# Mutating a nanobody against a bacterial RNA polymerase sigma factor

The starting design was a 116-residue nanobody set against a largely helical surface of a bacterial RNA polymerase sigma factor. Both the structures and the binding outcomes described here were computed, not measured.

Target sequence: MESFERTVMPLLDDAYTLARHLVHDEHDAQDVVQEVYLRAWRHYASFRGGDARPWLLTIVRNCCYTMRRSTRASRDTIEYVDEEHGVPSGGQQSADAGALADSNRAELRRALDQLAPEFREAIVLRELQDLSYKEIARVTGAPIGTVMSRLARARRQLQQALGLGAGEKS

Starting design: QVQLVESGGGLVRTGGSLRLSCAASGSSLITYTVKWYRQAPGLQREWIATIFILRRPRYASSVEGRFTGSRENEETVYLYLNNLEPEDTAVYYCEVYNFLTDPTYWGQGTQVTVSS

Backbone model:
Amino acid sequence: MESFERTVMPLLDDAYTLARHLVHDEHDAQDVVQEVYLRAWRHYASFRGGDARPWLLTIVRNCCYTMRRSTRASRDTIEYVDEEHGVPSGGQQSADAGALADSNRAELRRALDQLAPEFREAIVLRELQDLSYKEIARVTGAPIGTVMSRLARARRQLQQALGLGAGEKS
Amino acid sequence: QVQLVESGGGLVRTGGSLRLSCAASGSSLITYTVKWYRQAPGLQREWIATIFILRRPRYASSVEGRFTGSRENEETVYLYLNNLEPEDTAVYYCEVYNFLTDPTYWGQGTQVTVSS
């Protein structure tokens, strides 16, 4: 029997990655991960083994949707830290030396943020979590055909946003 | 069509370090997930790392803490191999996968040899 800590601690980056893309605010994503840890602890006895990542990501998704409804209703007044204030691009000259690479990552993140939530969720689960289509269907509660169509829509919209789909136009 | 070249392999002593690179000729890797594998003589190919663009890399337990993946420019993904042991001797491959259009490409591999 594997301990809760040994099962869940390695998955906290996965949890944060999904939360960060579903709620957009770093502080809200951290709050989600804390709530996920608590809920996972309470339900660990019901986890039947196997791959814990889809199980945990289901909890993450549910927490994110609950938080988005609650947070939007109570915190729609002022947005304090979601600005790019205090992010000096020139001061980070260490390992990568790639201000251009950082700009391209920001552009891709922005394109993902512009997707409708269900499309963004699907592409994040597939490409940033390596879940199979069947696992995504289980995590989202959507039929597998719906997962596939959401992925196709997400990819098309990202290609358009990033200027990568020019071949079809001509 | 993306053409991939792995490089940076070589002969090093135990405890040494190498930097492997996976480079695309004339193409950006910004929308590609890069996976690293290795194959020692007589063994099956082993996944060792996945280098994403929008999250921290994921590593196999056999290399976690010693190997680090990095995207330092648009055309090249690096894998830093530290604290190498003879058991790390293998041919190292990169596989790239464009998550927008779904093609997969492989490189030819680069040899890493760790002497005792």

Residues are numbered sequentially along each chain, not by an antibody scheme. In CDR2, Leu54 lay against target Leu108 and Leu128, while Arg55, Arg56 and Arg58 formed salt bridges with target Asp13 or Asp14. In CDR3, Tyr97 and Phe99 met target Glu127, and Leu100 rested on target Leu158. Each trial mutated the best design so far, the incumbent, and was compared with it.

## Trial 1. Arg56→Tyr and Arg58→Thr

Arg56 paired with target Asp13, and Arg58 with target Asp14, close to the like-charged target Arg53. Predicted binding moved downward after the two mutations. The variant could not be placed reliably. Neither replacement can form a salt bridge, a plausible cost, although their separate effects were unresolved.

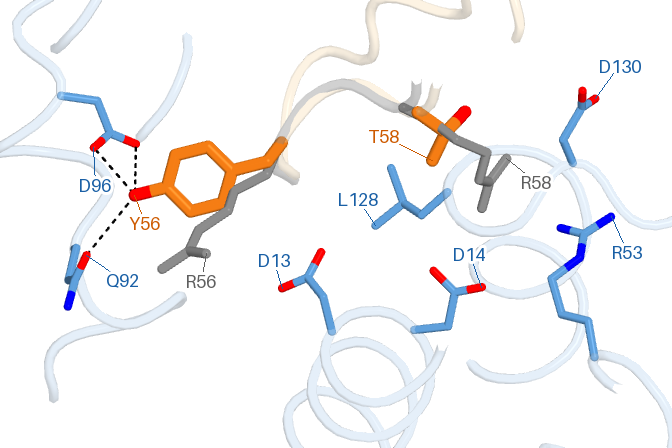
Arg56→Tyr and Arg58→Thr near target Asp13, Asp14 and Arg53, with old side chains gray, new ones orange and target residues blue. Dashes in these pictures mark polar contacts in a single prediction; only those that persist from model to model count as bonds in the text.

## Trial 2. Ile30→Tyr and Ile53→Leu

Ile30 in CDR1 touched target Asn104, and Ile53 in CDR2 touched target Arg105 and Leu108. The pair was flagged as probably making no difference to affinity. Leu53 kept the same neighbors, as might be expected of an isomer. Tyr30 added a hydrogen bond to the backbone of target Asn104 without evident benefit, and the incumbent stayed.

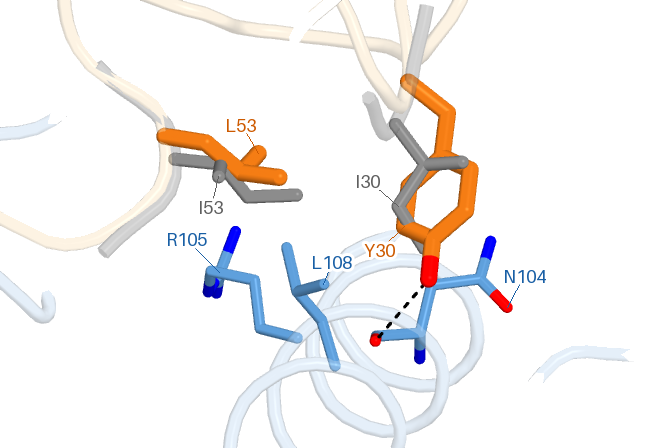
Ile30→Tyr and Ile53→Leu beside target Asn104, Arg105 and Leu108.

## Trial 3. Thr50→Val and Phe99→Leu

Thr50 in CDR2 only grazed target Asp130, whereas Phe99 packed against target Leu108 and Glu127. Together, the mutations greatly loosened predicted binding. No dependable pose emerged. Leucine may have been too small to replace the ring, though Val50 could also have contributed.

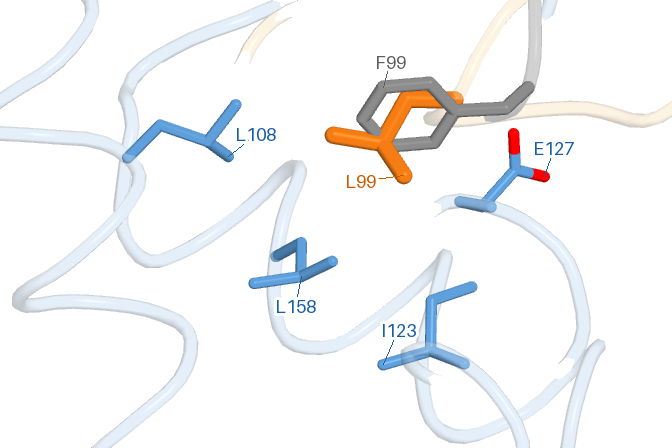
Phe99→Leu among target Leu108, Ile123, Glu127 and Leu158.

## Trial 4. Thr31→Leu and Leu54→Phe

Thr31 in CDR1 scarcely reached target Leu162 and Leu164, while Leu54 nestled among target Arg105, Leu108, Arg109 and Leu128. With these mutations, the nanobody was expected to bind worse. Leu31 merely brushed target Leu108, and Phe54 extended to target Leu112. Elsewhere, Phe99 gained packing, but the Arg58 salt bridge and the Tyr97 hydrogen bond to target Glu127 disappeared, and binder Asp102 came near that same glutamate. The larger ring may have displaced the binder.

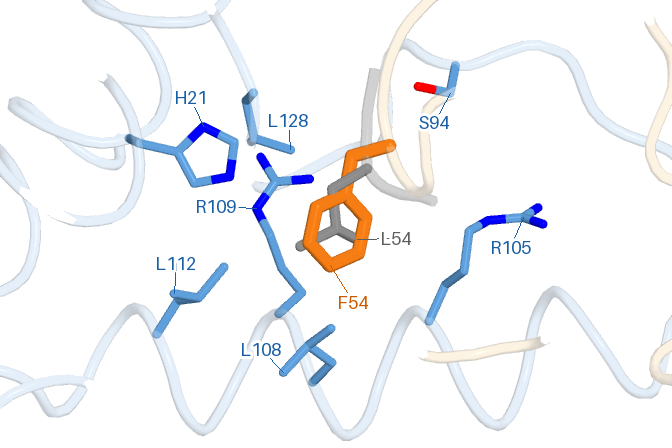
Leu54→Phe with target Arg105, Leu108, Arg109, Leu112 and Leu128.

## Trial 5. Leu54→Asp and Arg58→Asp

These mutations replaced the leucine beside target Leu108 and Leu128 and the arginine paired with target Asp14. The computed verdict was strongly unfavorable. The complex had no trustworthy arrangement. Burying a carboxylate among leucines and facing another toward an aspartate were both plausible penalties.

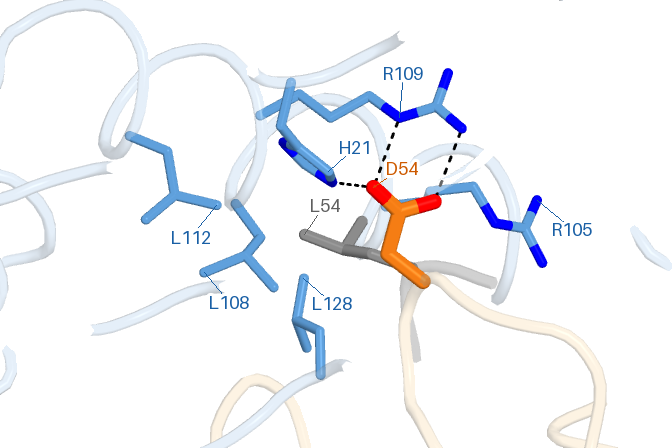
Leu54→Asp amid target Arg105, Leu108, Arg109 and Leu128.

## Trial 6. Thr31→Tyr

Thr31, at the fringe of target Leu162 and Leu164, was changed alone. The model read this as a gain for binding, and the variant became the incumbent. Tyr31 packed on both leucines, probably because its ring spanned a gap that threonine could not. Phe99 lost a backbone hydrogen bond to target Arg155 but gained contact with target Ile123, Leu128 and Leu158.

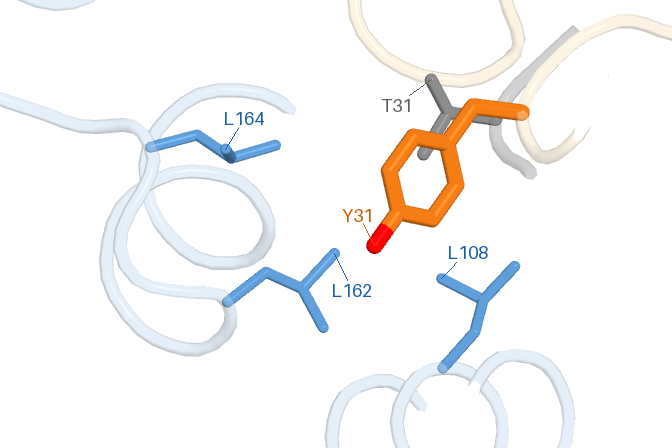
Thr31→Tyr beside target Leu108, Leu162 and Leu164.

## Trial 7. Leu54→Phe and Leu100→Tyr

Leu54 occupied its site by target Leu108, while Leu100 lay on target Leu158, Gln159 and Leu162. After both became aromatic, modelled binding fell steeply. No reliable pose was found. Phe54 had now appeared in two weaker variants, suggesting limited room there, although Tyr100 might have added to the crowding.

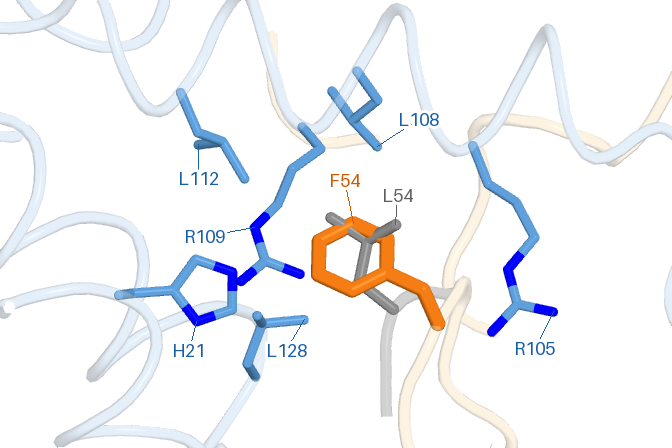
Leu54→Phe among target Arg105, Leu108, Leu112 and Leu128.

## Trial 8. Ile30→Ser and Tyr31→His

Ile30 rested on target Asn104, and Tyr31 covered target Leu162 and Leu164. The mutations were flagged for a large predicted loss of affinity. Ser30 hardly met the asparagine, and His31 left both leucines, only skimming target Leu108. Smaller, more polar side chains apparently gave up the nonpolar cover that CDR1 had supplied.

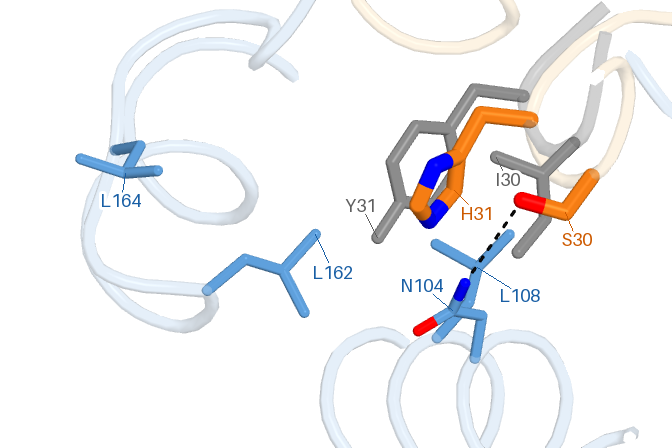
Ile30→Ser and Tyr31→His near target Asn104, Leu108, Leu162 and Leu164.

## Trial 9. Arg58→Pro and Leu100→Met

Arg58 bridged to target Asp14 and leaned on target Arg53; Leu100 packed on the helix bearing target Leu158. Built into the incumbent, the pair loosened modelled binding. Met100 kept the leucine's contacts and added target Leu164, but Pro58 made no lasting contact. The missing salt bridge, or proline's constraint on the backbone, was the likelier cause.

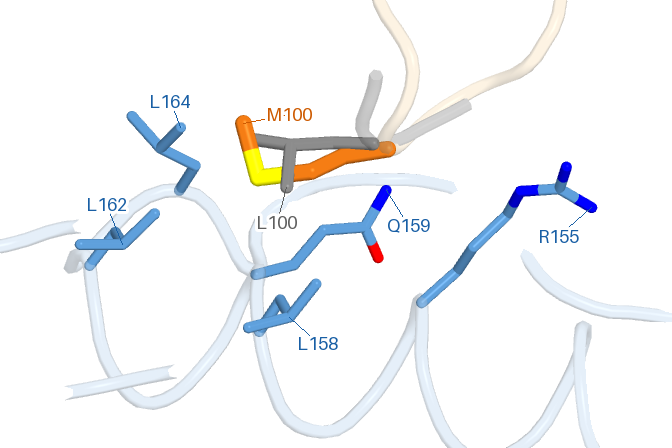
Leu100→Met against target Leu158, Gln159, Leu162 and Leu164.

## Trial 10. Arg58→Asp and Phe99→Tyr

Arg58 paired with target Asp14, and Phe99 sat in a pocket of target Leu108, Leu112, Ile123, Glu127, Leu128 and Leu158. So mutated, the nanobody was predicted to bind far worse. Its placement was uncertain. Charge repulsion at position 58 or a hydroxyl forced into a mostly nonpolar pocket could each have been responsible.

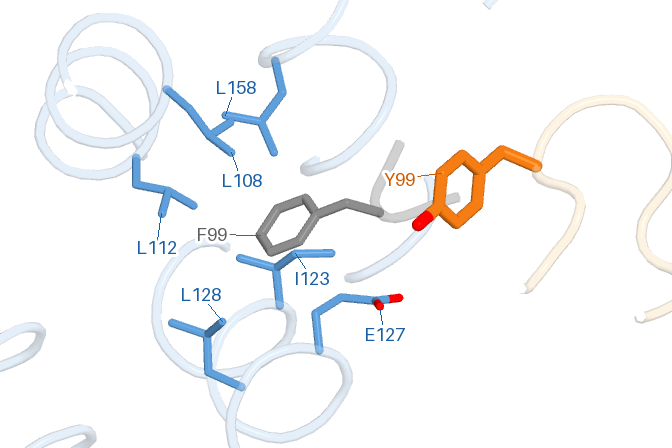
Phe99→Tyr, laid onto the earlier design's pose, among target Leu108, Leu112, Ile123, Glu127, Leu128 and Leu158.

## Trial 11. Tyr31→Ser and Phe99→Leu

Tyr31 lay over target Leu162 and Leu164, and Phe99 filled the neighboring pocket. The prediction for this pair was strongly unfavorable. The model settled on no convincing pose. Removing both rings probably stripped much of the hydrophobic contact, consistent with trials 3 and 8.

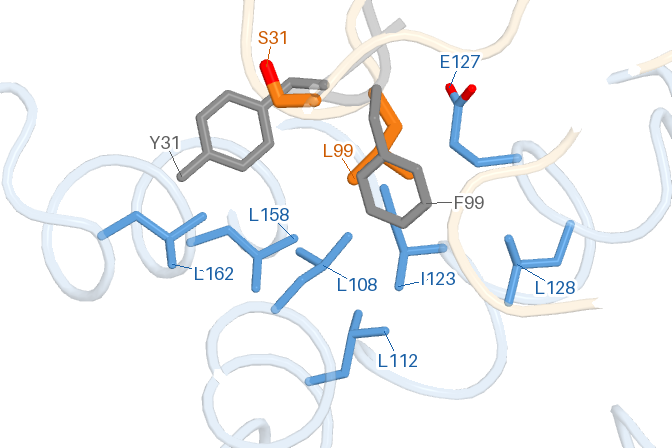
Tyr31→Ser and Phe99→Leu near target Leu108, Ile123, Leu128, Leu158 and Leu162.

## Trial 12. Lys35→Arg and Arg58→Gln

Lys35 in CDR1 formed a salt bridge with target Asp130, as Arg58 did with target Asp14. The mutations amounted to a predicted loss for binding. Arg35 preserved its bridge, and Arg55 gained one to target Asp13, but neutral Gln58 only just reached target Asp14. This again pointed toward the charge at position 58, without isolating it.

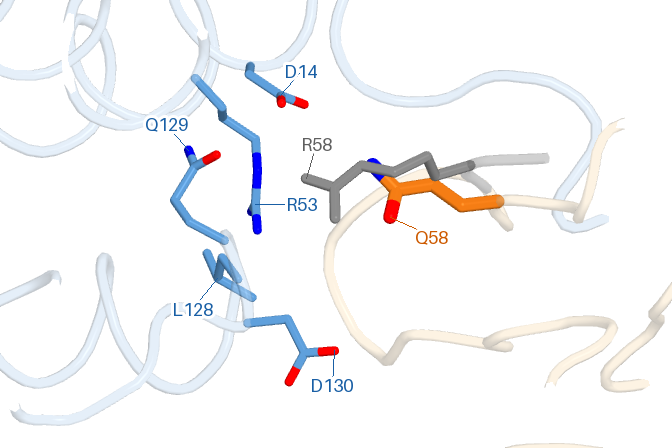
Arg58→Gln near target Asp14, Arg53, Gln129 and Asp130.

## Trial 13. Arg56→Ser

Arg56 formed a salt bridge with target Asp13. With serine in its place, computed binding moved neither up nor down, and the incumbent was retained. Ser56 had no stable partner, and neighboring contacts shifted modestly. The bridge therefore seemed dispensable, suggesting that the loss in trial 1 came from Thr58 or from the bulk of Tyr56.

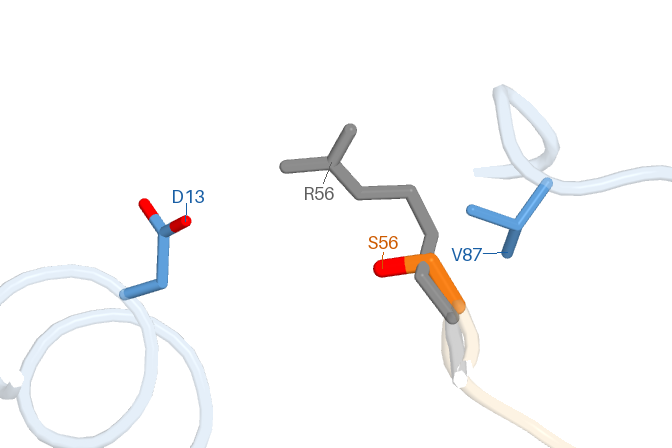
Arg56→Ser near target Asp13 and Val87.

## Trial 14. Tyr97→His and Asp102→Ala

In CDR3, Tyr97 packed on target Glu127, and Asp102 lightly touched target Tyr133 and Arg155. The pair was flagged as a predicted affinity gain and became the incumbent. His97 hydrogen-bonded to the glutamate and Ala102 packed on the arginine, although Leu100 lost its packing on target Gln159. A well-placed donor and less negative charge near target Glu127 may both have helped; neither mutation was tested alone.

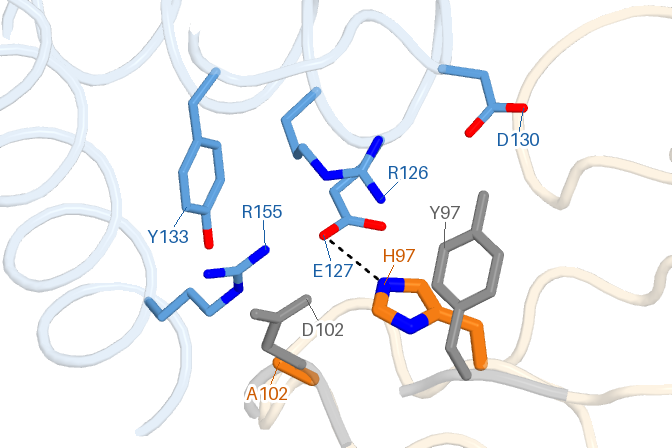
Tyr97→His and Asp102→Ala near target Glu127, Tyr133 and Arg155.

## Trial 15. Ile53→Pro and Pro103→Glu

Ile53 by now barely met target Arg105 and Leu108, and Pro103 in CDR3 had no consistent target contact. The mutations preserved predicted binding and were not carried forward. Pro53 remained marginal and Glu103 found no partner, suggesting that both positions were peripheral.

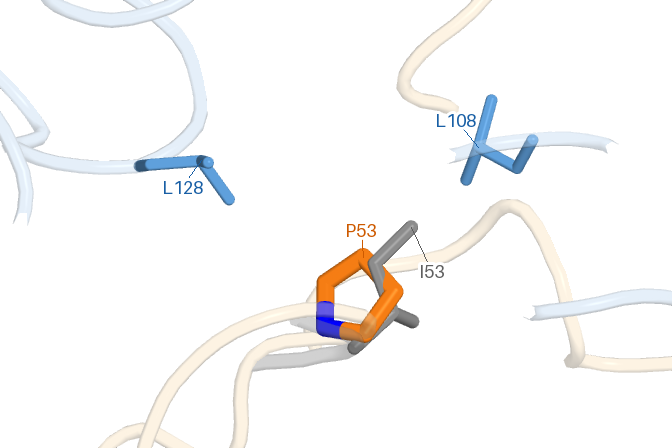
Ile53→Pro beside target Leu108 and Leu128.

## The final design and what the target favored

The best design came from trial 14 and carried Thr31→Tyr, Tyr97→His and Asp102→Ala. It was predicted to bind far better than the starting design, through a confidently modelled interface.

Final design: QVQLVESGGGLVRTGGSLRLSCAASGSSLIYYTVKWYRQAPGLQREWIATIFILRRPRYASSVEGRFTGSRENEETVYLYLNNLEPEDTAVYYCEVHNFLTAPTYWGQGTQVTVSS

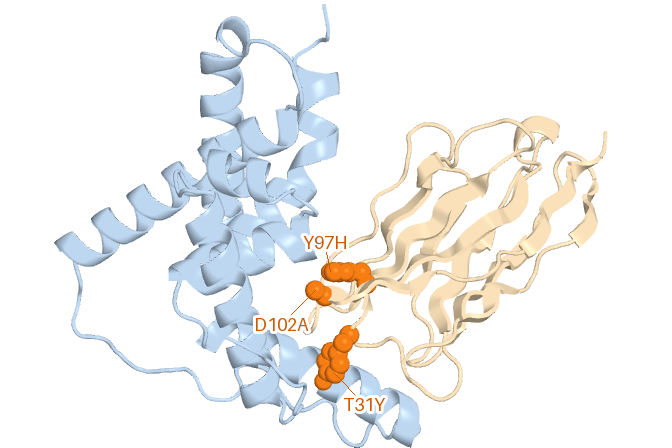
The final complex, with the target pale blue, the binder pale orange and side chains differing from the start as orange spheres.

The predictions favored close coverage of the target's leucine-rich surface. On the binder, this meant phenylalanine at 99, leucine at 54 against target Leu108 and Leu128, and an aliphatic side chain at 100. Tyrosine at 31, over target Leu162 and Leu164, was the only gain traced to a single mutation.

Around this core, the favored binder met acidic residues with complementary groups: Arg58 and the unvaried Arg55 at target Asp14, a positive side chain at 35 for target Asp130, and His97 at target Glu127, accompanied by a small, neutral Ala102. Positions 53, 56 and 103 tolerated some substitution. Although the evidence came from paired mutations, the predictions argued against replacing Arg58 or Phe99, putting bulk or negative charge at 54, and returning to smaller, polar side chains at 31.